Redesigning a minibinder against the protease Prp

The target is the ribosomal processing cysteine protease Prp from Bacillota.

Target sequence: MIEIILYKRVAGNVGFCVSGHAGFEETGKDIVCASVSVLAINTVNAIKSFTDDRFSLQYDEDGKIDMMMKATLSPTSQVLLDTFELGMTSIYEEYGHDYINIKIEEV

Starting binder sequence: MKFKSEKEVKEFFKKVLKEVDKEDPKTGEPYSNEEFANKMLKGKGGLSKEQFEENFKLHVKNAKKVFKKAKDPKKYLIFFLKLLKKLFIKLLKR

Here is the predicted structure of the unmutated complex.
């Protein structure tokens, strides 16, 4: 089970937390979990590469990624975070509750 | 697999999409990178064509890092690129 938290404020997405995925050696779930991790990693790296926006980032050995923007987001960061949300909801729609759980937290 | 040039990334992408198209009978109107960039953006300064291409390269690079430990990294990469294509098609339809 992959746990996704989308951090939101009134203006929209401001970050996310991805946790709960593990090794690549289990059945079908490993591929989906690994794909979620790549999408999360790419979102952080793209914000870092394409903007000067500041954010906090925490991660651990188990693949947890916890990221939150610190200030007003550039339009580019907004698009990147909205794309991450669409990716997560699309996976949820296709694979369902057995693979991914999405929670929204007002921050 | 290491990429030493932008040309190598583009050739790898073409090869993988060709394999994805063979395995998905609903494939594949080709999209230019400009079409992807324009449609992903909701009417305000989004990714340029160059930023969109670099973002795609980041997806491939990061996928290779994550899947390196898998027993069959090629299988995982192909699966991920199919997923990514489906996601981008959904973004283009929004």

All structures here are computed rather than measured, so read every effect on binding as a prediction.

Round 1 makes three replacements in the binder: V66I in helix 3, A70E in a loop and L84I in helix 4. The starting design has no reliable placement on the target, so the old residues have no known partners. The variant ranks worse and is no easier to place, leaving the start as the running best.

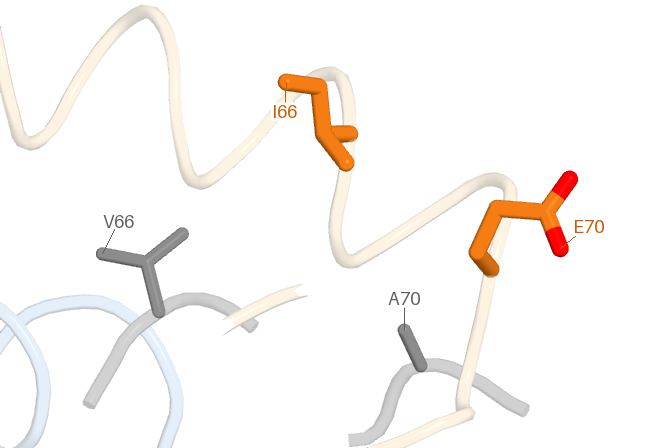
V66I and A70E are shown with the old binder laid onto the new pose and no target residue near enough to draw; close-ups use gray for old side chains, orange for new ones and blue for the target. Only one of the repeated predictions is pictured each time, with dashes for its possible hydrogen bonds; the text counts only contacts that most of the models share.

Round 2 tries N55I in helix 3 and F79I in helix 4, exchanging an amide and an aromatic ring for branched hydrocarbon side chains. Predicted affinity is lower. With neither design settled on the target, no contacts can explain why.

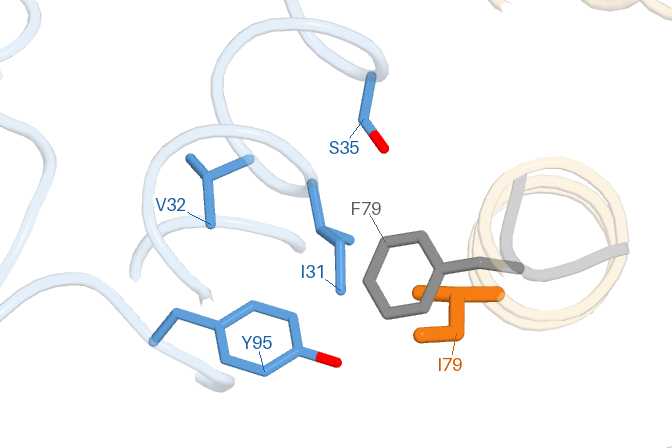
F79I is shown with target residues I31, V32, S35 and Y95.

Round 3 combines N62F in helix 3, L87R in helix 4 and R94A at the binder's end, adding a ring and relocating a positive charge. This design ranks below the start, and its placement remains uncertain.

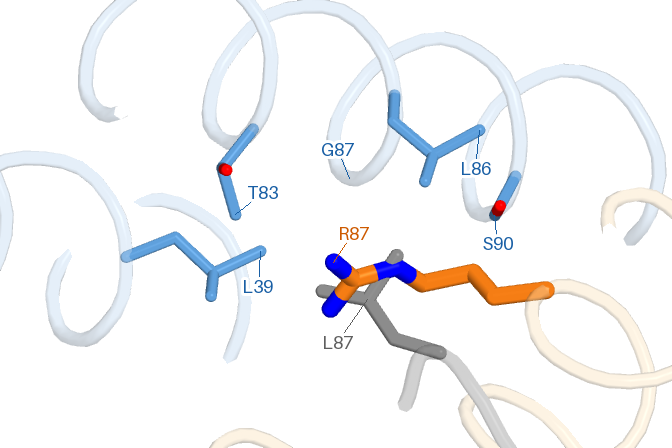
L87R is shown with target residues L39, T83, L86, G87 and S90.

In round 4, G45M gives a flexible loop position a long side chain, and A63S adds a hydroxyl to helix 3. The pair is predicted to be damaging, again without a dependable interface to interpret.

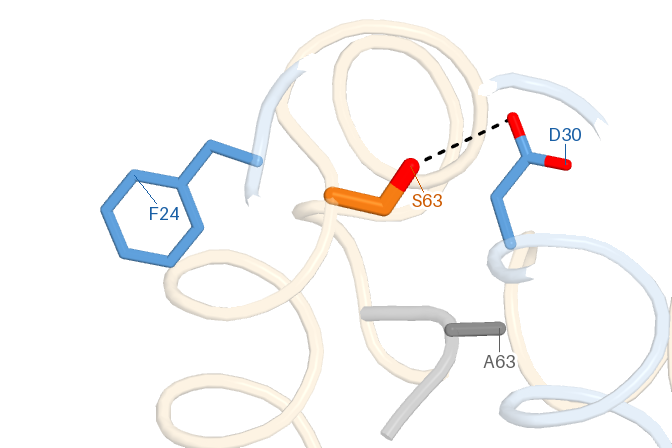
A63S is shown with target residues F24 and D30, with the old binder laid onto the new pose.

Round 5 shrinks two hydrophobic side chains in helix 4 through F80L and L83A. The variant ranks lower. Having less nonpolar surface to bury may matter, but its position on the target is too uncertain to tell.

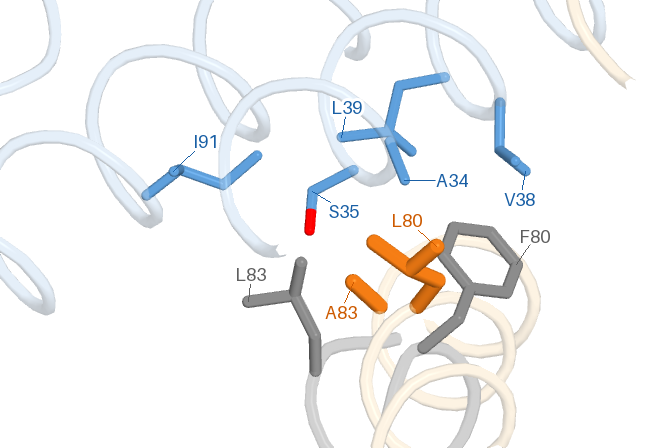
F80L and L83A are shown with target residues A34, S35, V38, L39 and I91.

Round 6 restricts a loop's backbone with G46P and shortens a helix 4 side chain with L84V. It ranks worse, with no trustworthy contacts to suggest a cause. The start is still the running best.

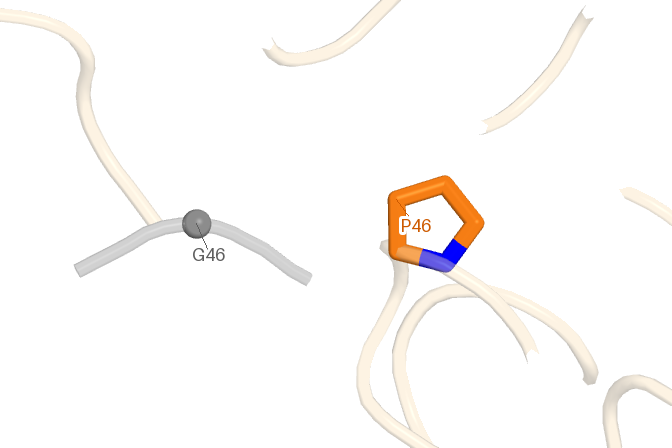
G46P is shown with the old binder laid onto the new pose and no target residue close enough to draw.

Round 7 pairs E53I in helix 3 with L87I in helix 4, neither old residue having an assignable partner. The design ranks far better and becomes the running best. It now has a defined placement, in which binder I87 rests against target L39, L86 and G87, while binder I53 makes no consistent target contact.

Isoleucine plausibly suits this patch, where two leucines offer nonpolar surface and a glycine leaves room to approach. That would also fit the lower rank with a charged arginine here in round 3. Yet the original leucine is hydrophobic too, so any advantage is probably one of shape. E53I may also act through the binder's fold, and neither replacement can take sole credit.

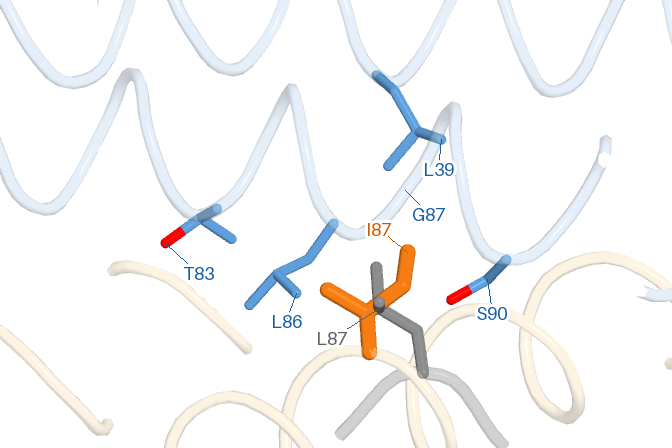
L87I is shown with target residues L39, T83, L86, G87 and S90.

Round 8 introduces A63M in helix 3 with K75L and L84V in helix 4. Binder A63 grazes target V38, K75 lies against target I31, and L84 has no regular target partner. Predicted affinity is far lower, and the binder loses its defined placement. Methionine may be too long for the space beside V38, although the other replacements could contribute.

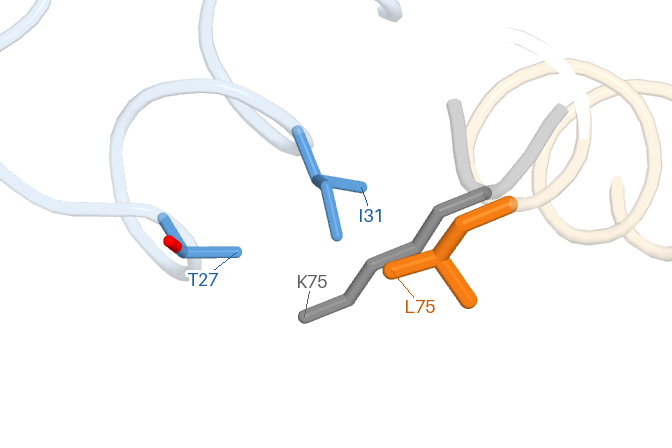
K75L is shown with target residues T27 and I31.

Round 9 adds two aromatic rings, N55F in helix 3 and L84Y in helix 4. Beforehand, binder N55 touches target F50, and L84 makes no lasting contact. The variant ranks far worse. Binder F55 reaches target N42, A46, F50 and L80, and Y84 meets target T83, but the whole binder shifts. Its F67 moves from target V38 to I31, its Y76 does the reverse, and its G46 loses a backbone hydrogen bond to target T76. The rings probably gain their contacts at the expense of the overall fit.

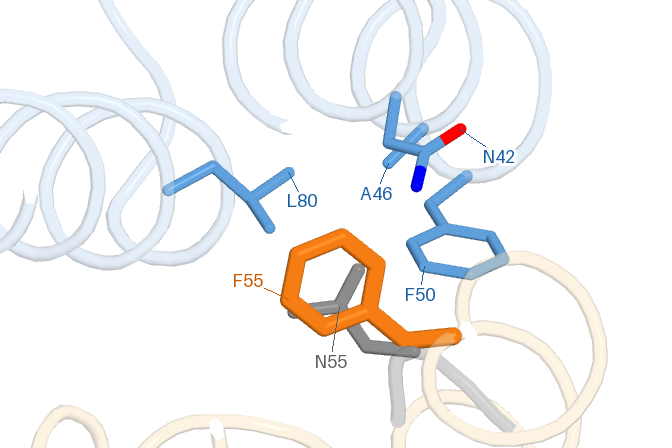
N55F is shown with target residues N42, A46, F50 and L80.

Round 10 adds a hydroxyl to each of two rings with F67Y and F79Y. Binder F67, in helix 3, contacts target A34 and V38, while F79, in helix 4, covers target I31, V32, S35 and Y95. The pair is predicted to be tolerated, ranking about the same, and is not carried forward. Y67 forms a hydrogen bond to target S35 but leaves V38, and Y79 forms one to target E94 but leaves V32 and S35. A salt bridge from binder K86 to target E94 also disappears. The new polar bonds seem only to offset what is lost.

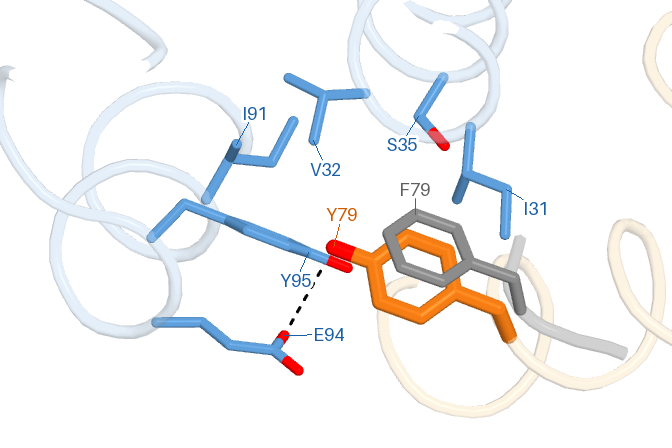
F79Y is shown with target residues I31, V32, S35, I91, E94 and Y95.

Round 11 tests G45V in a loop and K90Y in helix 4. Binder G45 just brushes target V79, whereas K90 lies along target L86, hydrogen bonds to S90 and forms a salt bridge with E93. The design ranks far lower. Y90 keeps only the L86 contact, V45 finds no stable partner, and binder I87 loses target L39. Lysine likely suits this site because its hydrocarbon stem covers the leucine while its charged tip serves the polar neighbors, though replacing the loop glycine may carry its own cost.

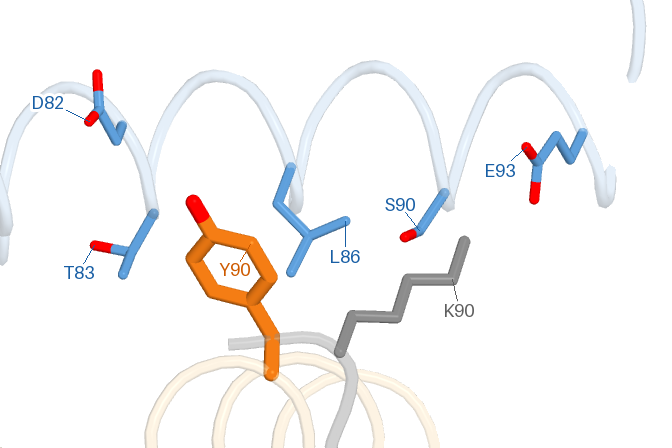
K90Y is shown with target residues D82, T83, L86, S90 and E93.

Round 12 makes E54Q in helix 3 and L91F in helix 4. Binder E54 leans on target F50, and L91 sits against target V79, T83 and L86. Together the replacements are predicted to be very damaging, and the binder can no longer be placed reliably. A rigid ring may not fit where leucine did, but its effect cannot be separated from the loss of charge at position 54.

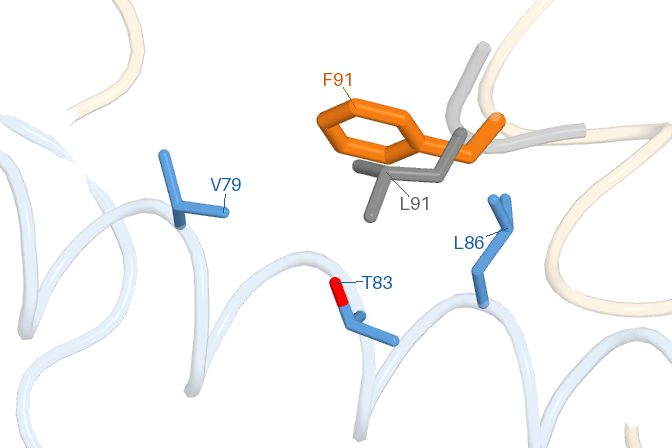
L91F is shown with target residues V79, T83 and L86.

Round 13 brings Q51L and H59F to helix 3 and L92I to helix 4. Binder Q51 touches target F50, H59 contacts target N42 and shares a backbone hydrogen bond with it, and L92 has no consistent target contact. This variant ranks better, and all three replacements enter the running best.

L51 now touches target T76 as well as F50. F59 retains both interactions with target N42 and adds L39 and T83, while I92 stays out of the interface. Nearby, binder L58 gains target F50 and A63 settles against target V38, although the backbone bond from binder G46 to target T76 is lost. The likely benefit is fuller nonpolar coverage of the target's F50 and L39, but no single replacement is isolated.

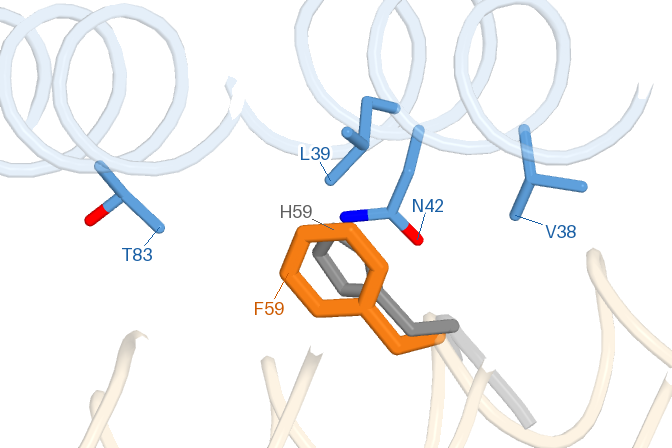
H59F is shown with target residues V38, L39, N42 and T83.

Round 14 combines F36L in helix 2 with K86E in helix 4. Binder F36 has no persistent target contact, and K86 rests on target S90. Predicted affinity is higher, so both are carried forward in the running best. L36 still lacks a target partner and E86 only skims S90, so the contacts do not explain the gain. An effect on the binder's own packing or charge balance is possible.

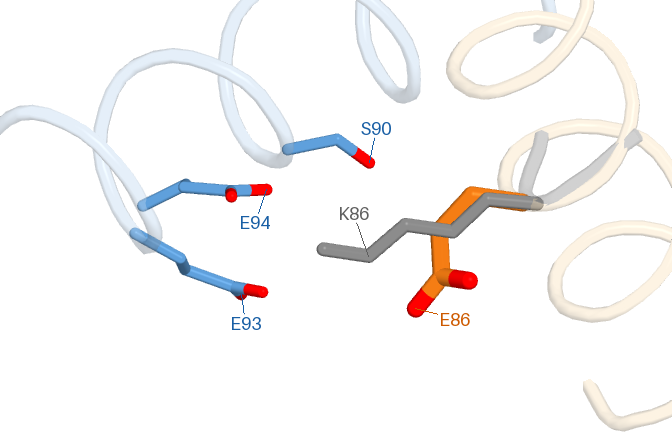
K86E is shown with target residues S90, E93 and E94.

Round 15 enlarges two helix 3 residues through L58F and A63I. Binder L58 nestles among target N42, N45, A46 and F50, and A63 meets target V38. The result ranks far worse and has no dependable placement. Crowding at an already close interface is a reasonable inference, echoing A63M in round 8, although neither round changes position 63 alone.

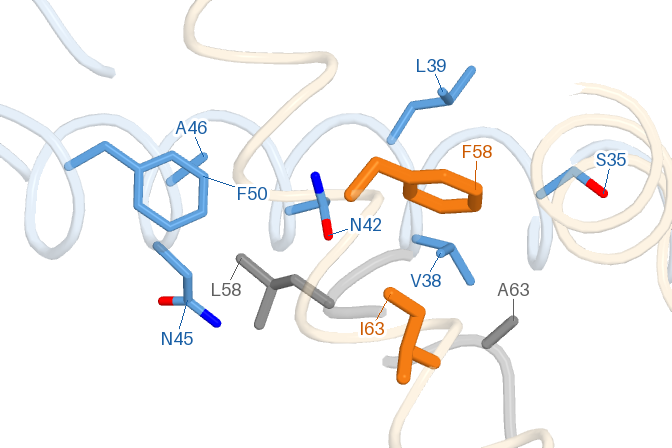
L58F and A63I are shown with the variant laid onto the earlier design's pose, beside target residues including V38, N42, N45, A46 and F50.

Round 16 tries E54H in helix 3 and Y76R in helix 4. Binder E54 contacts target F50, while Y76 spreads over target D30, I31 and A34. Predicted affinity is much lower, and the binder's position becomes uncertain. Arginine could in principle pair with D30, but may be a poor substitute for a ring against I31 and A34. As in round 12, losing E54 could also matter.

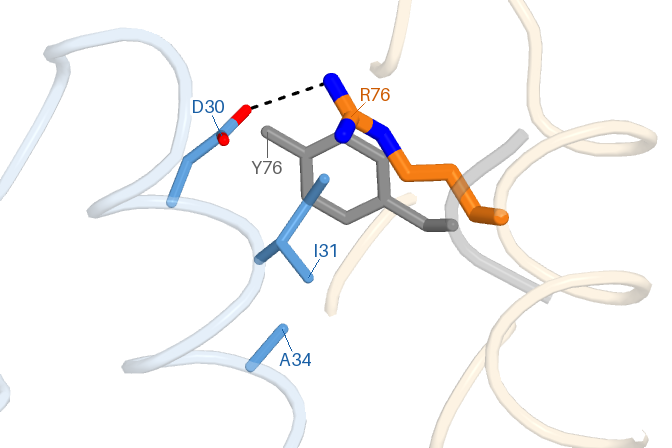
Y76R is shown with target residues D30, I31 and A34.

Round 17 makes N55W and F59N in helix 3 and K75L in helix 4. In the running best, binder N55 hydrogen bonds to target N42, F59 touches target L39 and N42 with a backbone bond to the latter, and K75 meets target I31. The variant ranks far lower. W55 reaches target L80 but gives up the bond to N42, N59 bonds to N42 but loses L39, and L75 keeps I31. This suggests that the arrangement matters: a small polar residue at 55 and a ring at 59 seem to match the target better than the reverse.

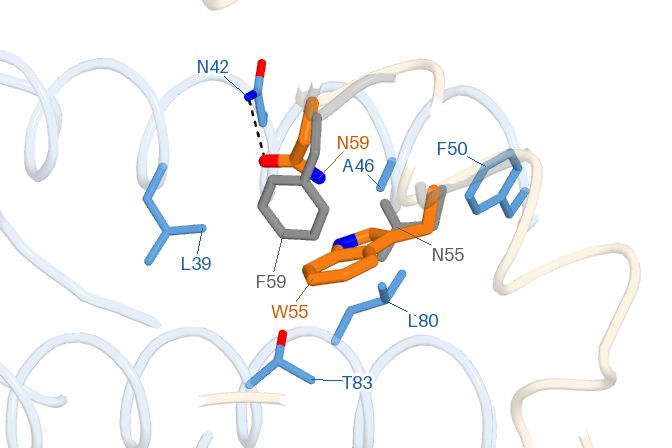
F59N and N55W are shown with target residues L39, N42, A46, F50, L80 and T83.

Round 18 places F79P, K82D and K90F in helix 4. Binder F79 covers target I31, V32, S35 and Y95, K82 forms a salt bridge with target E94, and K90 engages target L86, S90 and E93. The set is predicted to be severely damaging, and no reliable complex emerges. Each replacement offers a plausible cause: proline removes a ring and disrupts helices, aspartate would repel E94, and phenylalanine cannot form a salt bridge.

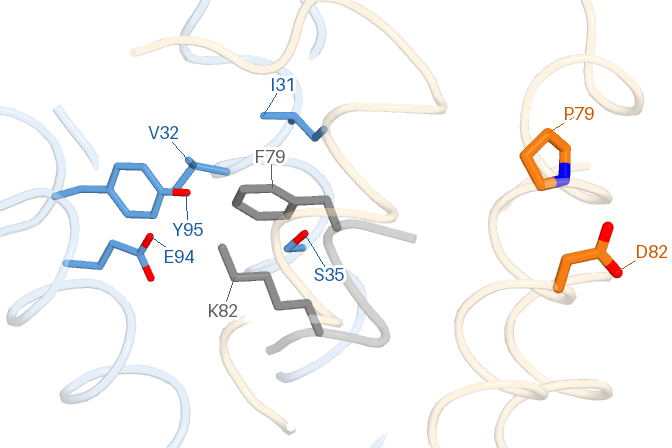
F79P and K82D are shown with the variant laid onto the earlier design's pose, beside target residues I31, V32, S35, E94 and Y95.

The best design overall comes from round 14 and carries F36L, Q51L, E53I, H59F, K86E, L87I and L92I. It ranks far better than the start, and its interface is predicted with confidence.

Final binder sequence: MKFKSEKEVKEFFKKVLKEVDKEDPKTGEPYSNEELANKMLKGKGGLSKELFIENFKLFVKNAKKVFKKAKDPKKYLIFFLKLLKEIFIKLIKR

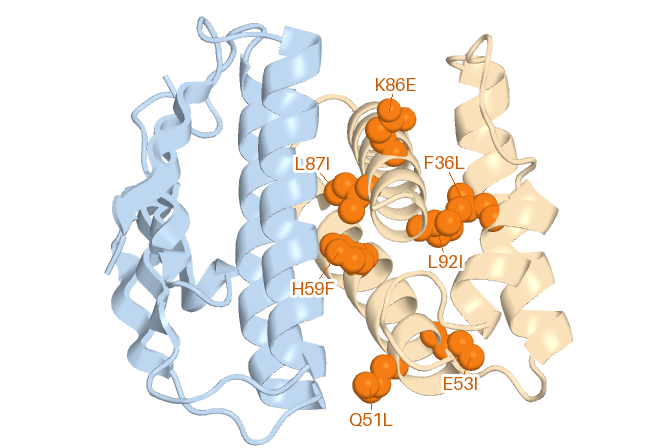
The whole final complex is shown with the target in pale blue, the binder in pale orange and the side chains that differ from the start as orange spheres.

Against Prp, the predictions favor a binder that lays helices 3 and 4 across a largely nonpolar, helical surface. They favor aliphatic side chains at binder L51 and L58 around target F50, and at binder I87 and L91 around target L86. Aromatic rings belong at binder F59, F67, Y76, F79 and F80, which cover the target stretch that includes I31, A34, V38 and L39. Binder position 63, facing target V38, appears best left as alanine.

Polar groups are favored where they have a matching partner. Binder N55 and N62 hydrogen bond to target N42, while binder K82, K90 and R94 pair with the target's acidic E94, E93 and D82, respectively. Positive charge is not needed everywhere, since the best design has glutamate at position 86.

Because the replacements come in groups, the cautions about individual positions are inferences. The predictions disfavor extra bulk at binder positions 55, 58, 63 and 91, aromatic residues in place of K90, proline within helix 4, and the tested substitutes for E54, K75 and Y76. Added contacts bring no predicted advantage here when they shift the binder or displace well-matched packing and salt bridges.